An arginine on a helical face of the target, a bacterial DUF465 domain-containing protein, lies at the centre of the site considered here, with an isoleucine, a histidine and a lysine close by. The binder is a nanobody. All structures and effects on binding come from computation, not measurement.

Target sequence: MQNRPTEQQQELHNRLVALQEQHQQLAREIELKEGHSDIDDITLHRLKKEKLAAKDKIILLQSQLEPDKRA

Starting nanobody: EVQLVESGGGLVQPGGSLRLSCAASGFTSNNYDAGWFRQAPGQEREFVALIASIDGLTDYEDSAKGRFTISRDNAKNTVYLQMNSLKPEDTGVYFCAAAEVTSNGVGSKEYWGQGTQVTVSS

At the outset, that arginine, target Arg46, forms a salt bridge with binder Asp33 and lies against binder Leu50 and Ala52. Each variant is built on and compared with the reference, the best design so far.

## Variant 1: Ala97 and Ser103

Tryptophan in place of Ala97 and histidine in place of Ser103, both in CDR3, are predicted to diminish binding greatly. Ala97 rests against target Ile42, Ser103 grazes target Glu29, and the variant cannot be placed reliably on the target. The indole may crowd Ile42, although neither mutation is tested alone.

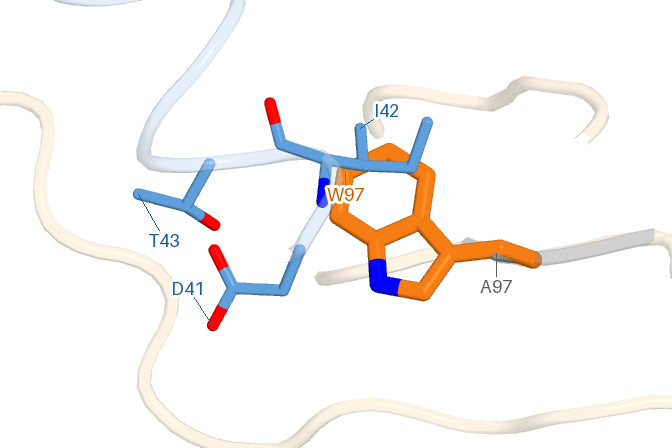
Tryptophan (orange) in place of Ala97 (gray), overlaid on the reference pose beside target Asp41, Ile42 and Thr43 (blue). Only one of the repeated predictions is pictured each time, with dashes for its possible hydrogen bonds; some don't hold up in repeat predictions, and the text doesn't count them.

## Variant 2: Ala34 and Asp59

With valine in place of Ala34 (CDR1) and tyrosine in place of Asp59 (CDR2), predicted affinity falls steeply. Ala34 just reaches target Ile42, while Asp59 forms a salt bridge with target Lys49. No convincing complex emerges, perhaps partly because neutral tyrosine cannot maintain that charge pair.

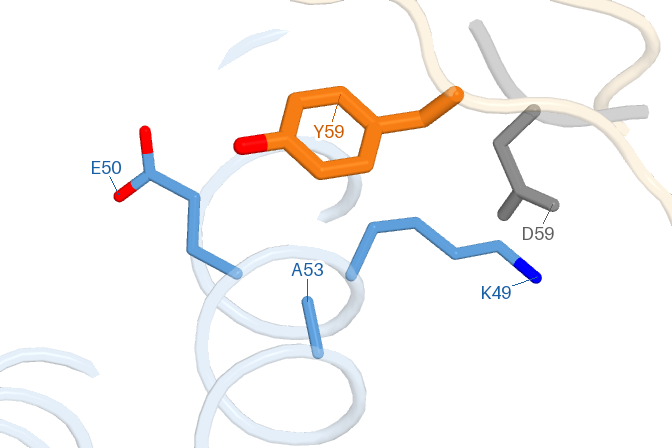
Tyrosine in place of Asp59, with target Lys49, Glu50 and Ala53.

## Variant 3: Leu50 and Asn104

Aspartate in place of Leu50 (CDR2) and lysine in place of Asn104 (CDR3) give a far poorer predicted binder. Leu50 sits against target His45 and Arg46, whereas Asn104 only skims target Glu29. The variant has no dependable pose, possibly reflecting the cost of burying a carboxylate where leucine lay.

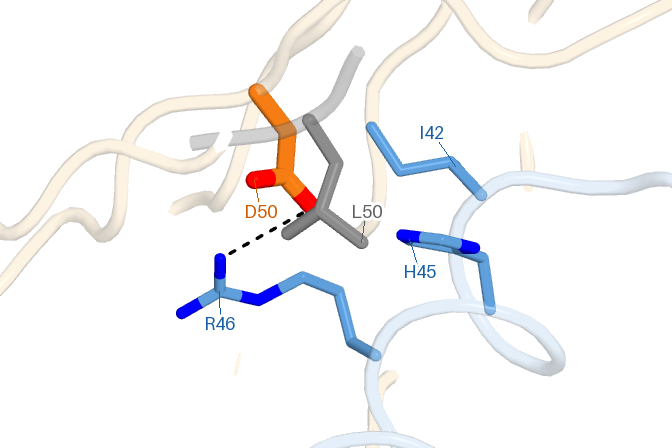
Aspartate in place of Leu50, with target Ile42, His45 and Arg46.

## Variant 4: Gly35

Tyrosine in place of Gly35, in CDR1, is predicted to diminish binding sharply. The glycine lies just within reach of target Ile42, and the variant finds no clear orientation. There is probably too little room for a ring.

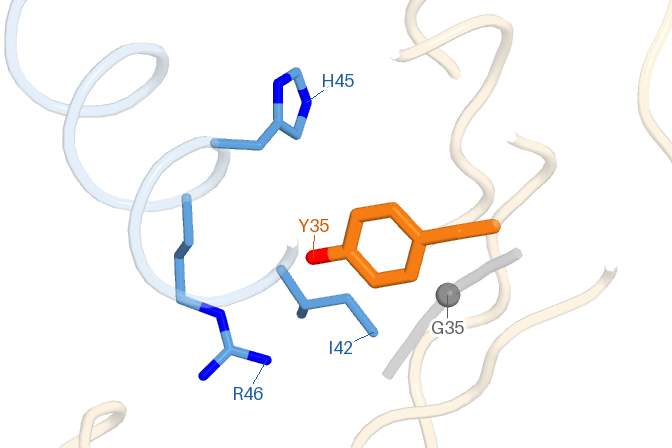
Tyrosine in place of Gly35, with target Ile42, His45 and Arg46.

## Variant 5: Leu50 and Leu57

When CDR2 carries asparagine in place of Leu50 and valine in place of Leu57, predicted affinity falls markedly. The leucines cover target His45, Arg46 and Lys49, and without them the pose becomes uncertain. Both polar replacements of Leu50 accompany large losses, suggesting a need for nonpolar surface, though neither is isolated.

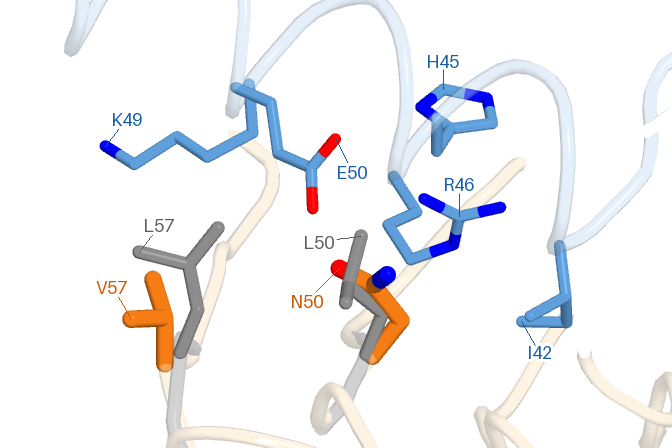
Asparagine in place of Leu50 and valine in place of Leu57, overlaid on the reference pose near target His45, Arg46 and Lys49.

## Variant 6: Gly35

Alanine in place of Gly35 makes a much poorer predicted binder. As with tyrosine, a faint contact with target Ile42 gives way to an unresolved complex. Even a methyl group seems excessive, implying tight space or a backbone shape that requires glycine.

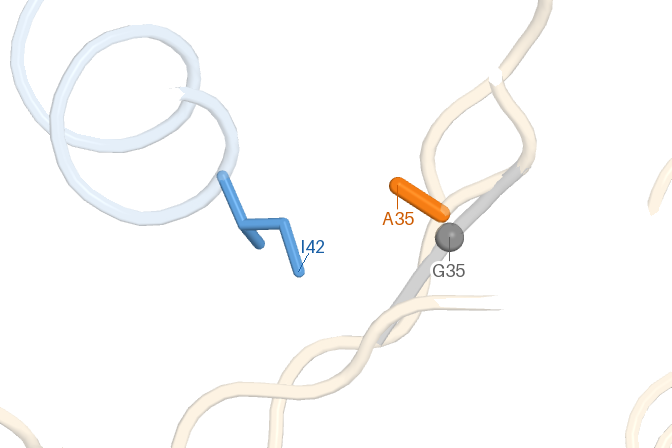
Alanine in place of Gly35, with target Ile42.

## Variant 7: Ala34

With valine in place of Ala34 as the sole mutation, predicted affinity falls. Alanine's marginal contact with target Ile42 hardly explains why the pose turns unreliable; a branched side chain might disturb the nanobody's own packing. The larger loss in variant 2 suggests that Tyr59 adds a separate penalty.

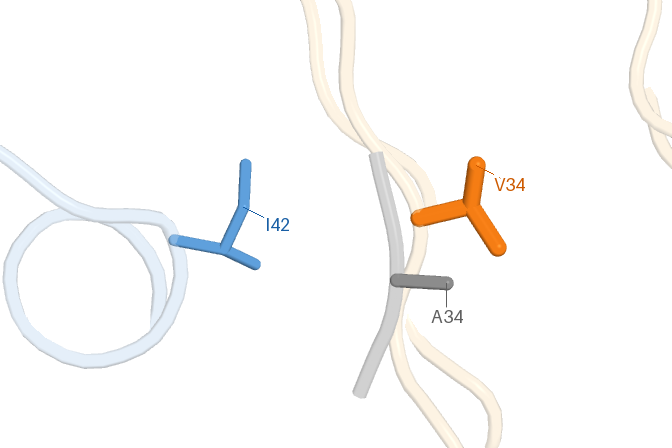
Valine in place of Ala34, with target Ile42.

## Variant 8: Val101 and Ser108

Glutamine in place of Val101 and threonine in place of Ser108, both in CDR3, are predicted to boost binding. Gln101 lies against target Arg46, which valine scarcely reaches, while Thr108 retains serine's light touch on target Thr43. A polar residue may suit the arginine's surroundings, but either mutation could be responsible. Both enter the reference.

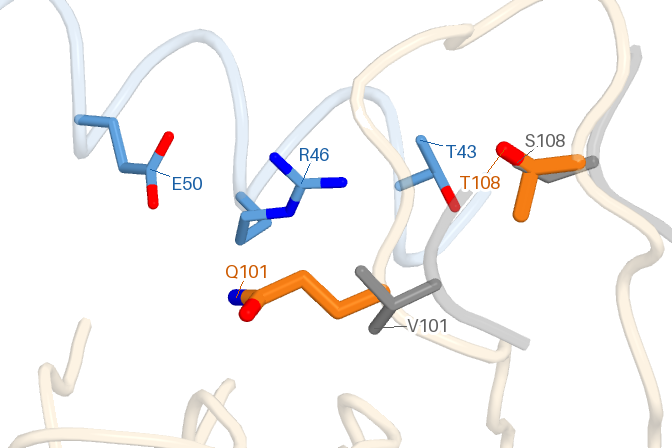
Glutamine in place of Val101 and threonine in place of Ser108, with target Thr43, Arg46 and Glu50.

## Variant 9: Ser103 and Gly105

Tyrosine in place of Ser103 and aspartate in place of Gly105, in CDR3, yield a poorer predicted binder. Tyr103 makes no lasting contact, and the Gly105 backbone hydrogen bond to target Glu29 disappears. Asp105 gains a salt bridge with target Arg46 and meets target Thr43 and Leu47, but brings its negative charge near Glu29. Binder Leu50 also loses its packing against target Ile42 and Arg46, so the costs apparently outweigh the gains.

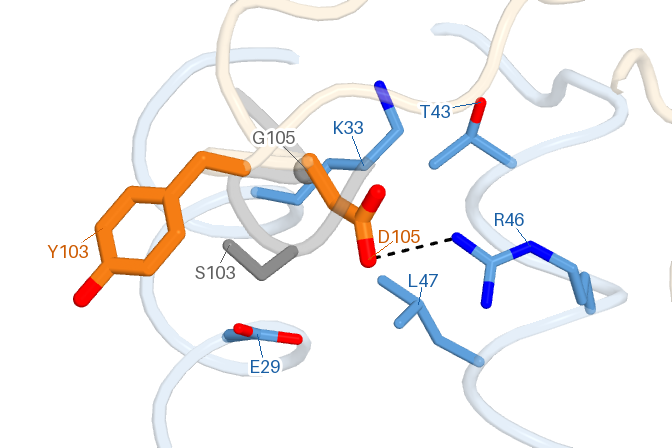
Aspartate in place of Gly105 and tyrosine in place of Ser103, with target Glu29, Thr43, Arg46 and Leu47.

## Variant 10: Thr58

Proline in place of Thr58, in CDR2, is predicted to diminish binding. Either residue only brushes target Lys49, but that lysine loses its packing with binder Leu57 and swaps its salt bridge from binder Asp59 to Asp55. Proline's constrained backbone plausibly displaces its neighbours.

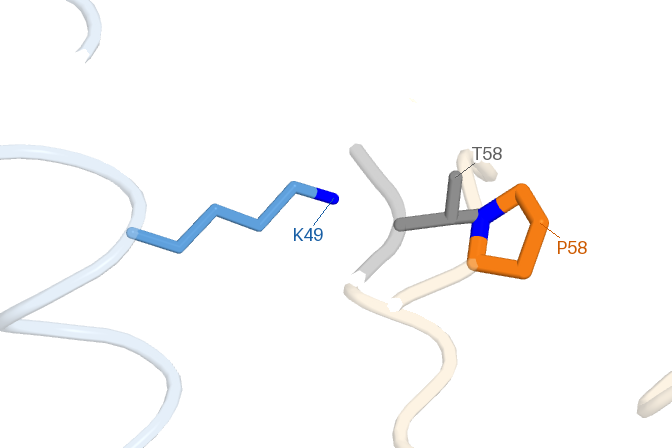
Proline in place of Thr58, with target Lys49.

## Variant 11: Ser103

With only tyrosine in place of Ser103, predicted affinity falls. Serine's glancing contact with target Glu29 goes unreplaced, and binder Asp33, Leu50 and Val106 lose packing against target Arg46, His45 and Leu32, respectively. The ring may shift the interface indirectly, which could also account for variant 9.

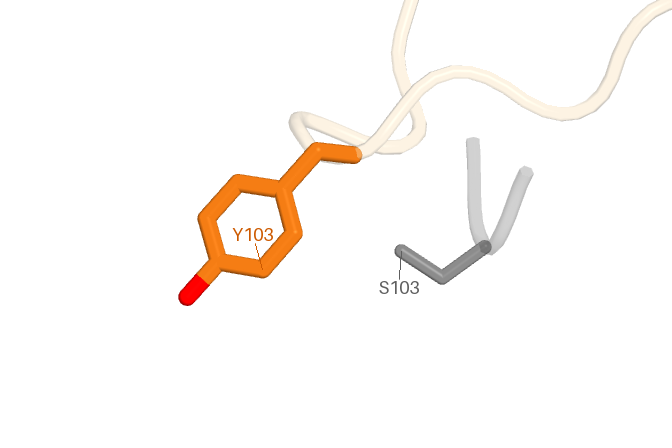
Tyrosine in place of Ser103, with the reference overlaid on the variant's pose and no target residue close enough to draw.

## Variant 12: Asp59 and Ser103

Tryptophan in place of Asp59 and arginine in place of Ser103 produce a far poorer predicted binder. No credible pose remains to show whether arginine reaches target Glu29. As in variant 2, removing the salt bridge to target Lys49 is a likely contributor.

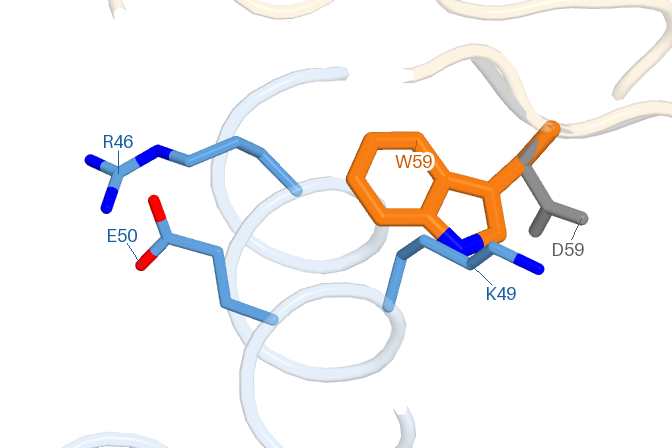
Tryptophan in place of Asp59, overlaid on the reference pose with target Arg46, Lys49 and Glu50.

## Variant 13: Val106 and Glu110

Isoleucine in place of Val106 and tyrosine in place of Glu110, in CDR3, are predicted to diminish binding severely. Val106 nestles against target Leu32, Lys33 and His36; Glu110 hydrogen-bonds to target Thr43 despite the like charge of nearby target Asp41. The variant's placement is uncertain, and added bulk or the missing carboxylate may outweigh any relief from repulsion.

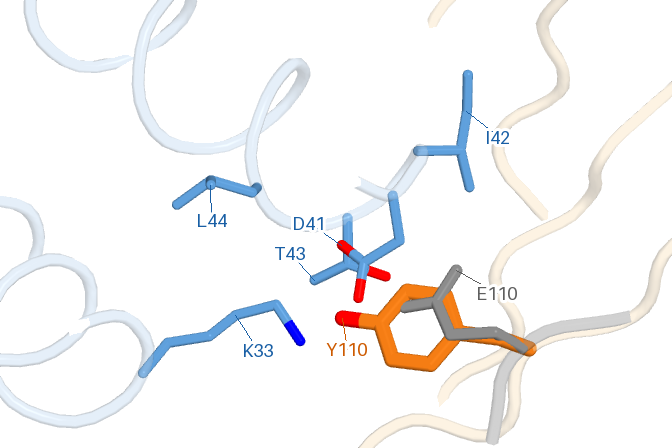
Tyrosine in place of Glu110, overlaid on the reference pose near target Asp41, Ile42 and Thr43.

## Variant 14: Gln101 and Thr102

With valine in place of Gln101 and histidine in place of Thr102, in CDR3, predicted affinity falls. Target Arg46 loses both the glutamine's packing and its hydrogen bond with the Thr102 backbone, and neither new residue engages the target consistently. Binder Ala52 gains contact with Arg46, seemingly too little to compensate, while binder Val106 parts from target Lys33.

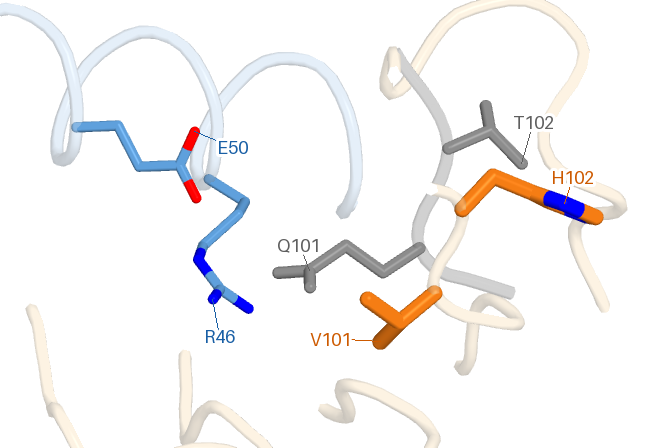
Valine in place of Gln101 and histidine in place of Thr102, with target Arg46 and Glu50.

## Variant 15: Leu57 and Thr102

Glutamine in place of Leu57 and arginine in place of Thr102 make a much poorer predicted binder. Leu57 lies along target Lys49 and Glu50, whereas glutamine merely grazes the lysine. Arg102 loses the backbone hydrogen bond to target Arg46, perhaps through charge repulsion. Target Ile42 exchanges binder Leu50 for Ala99 as a partner, and binder Val106 again leaves target Lys33.

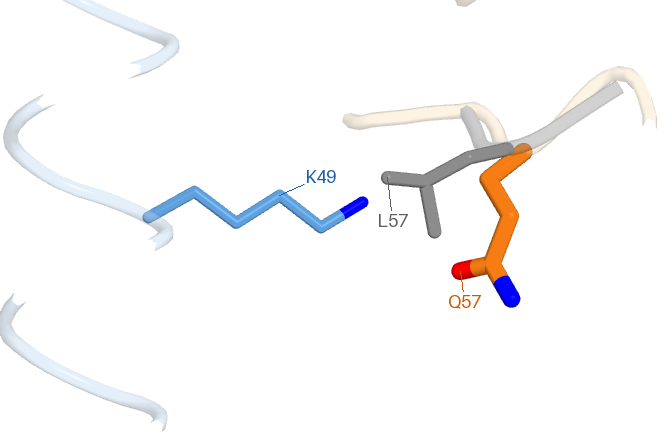
Glutamine in place of Leu57 beside target Lys49, with the reference overlaid on the variant's pose.

## Variant 16: Gln101

With threonine in place of Gln101, predicted affinity rises, and the variant becomes the reference. Threonine touches target Arg46 less than glutamine does, but binder Glu110 gains a hydrogen bond to the backbone of target Ile42. Close packing at 101 therefore seems dispensable; a small polar residue may instead help position CDR3.

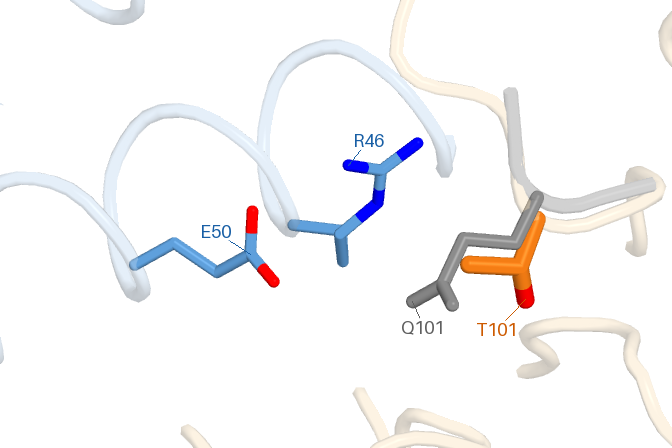
Threonine in place of Gln101, with target Arg46 and Glu50.

## Resulting design

The best design carries threonine in place of both Val101 and Ser108. It is a far better predicted binder than the starting nanobody, with an interface modelled at moderate confidence.

Final sequence: EVQLVESGGGLVQPGGSLRLSCAASGFTSNNYDAGWFRQAPGQEREFVALIASIDGLTDYEDSAKGRFTISRDNAKNTVYLQMNSLKPEDTGVYFCAAAETTSNGVGTKEYWGQGTQVTVSS

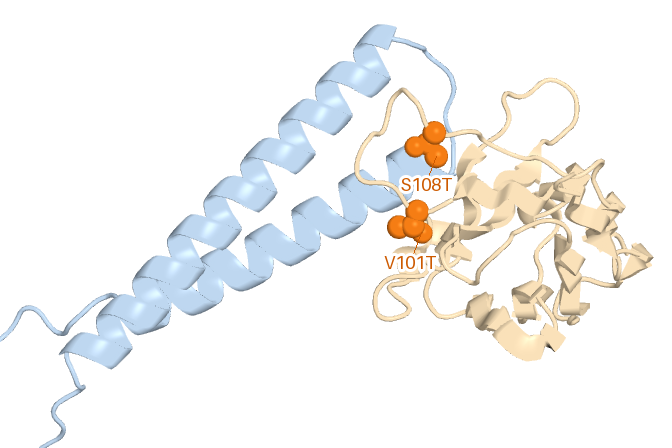
The final complex, with the target pale blue, the binder pale orange and side chains differing from the start as orange spheres.

The predictions favor a binder that holds target Arg46 with an acid at 33, a nonpolar leucine at 50 and the backbone of Thr102, and meets target Lys49 with leucine at 57 and an acid at 59. Near target Ile42, they favor keeping binder Ala34, Gly35 and probably Ala97 small. The framework aromatics Phe37, Phe47 and Trp112, never varied, together cover target Asp40, Asp41, Ile42 and His45. In CDR3, the Gly105 backbone hydrogen-bonds to target Glu29 and Lys33, Val106 supplies compact nonpolar packing, Glu110 hydrogen-bonds to target Ile42 and Thr43, and the preferred combination has threonines at 101 and 108. On the binder, the predictions argue against added bulk at 34, 35 or 103, proline at 58 and, from paired mutations only, polar residues at 50, aromatics at 59 or 110 and large side chains at 102.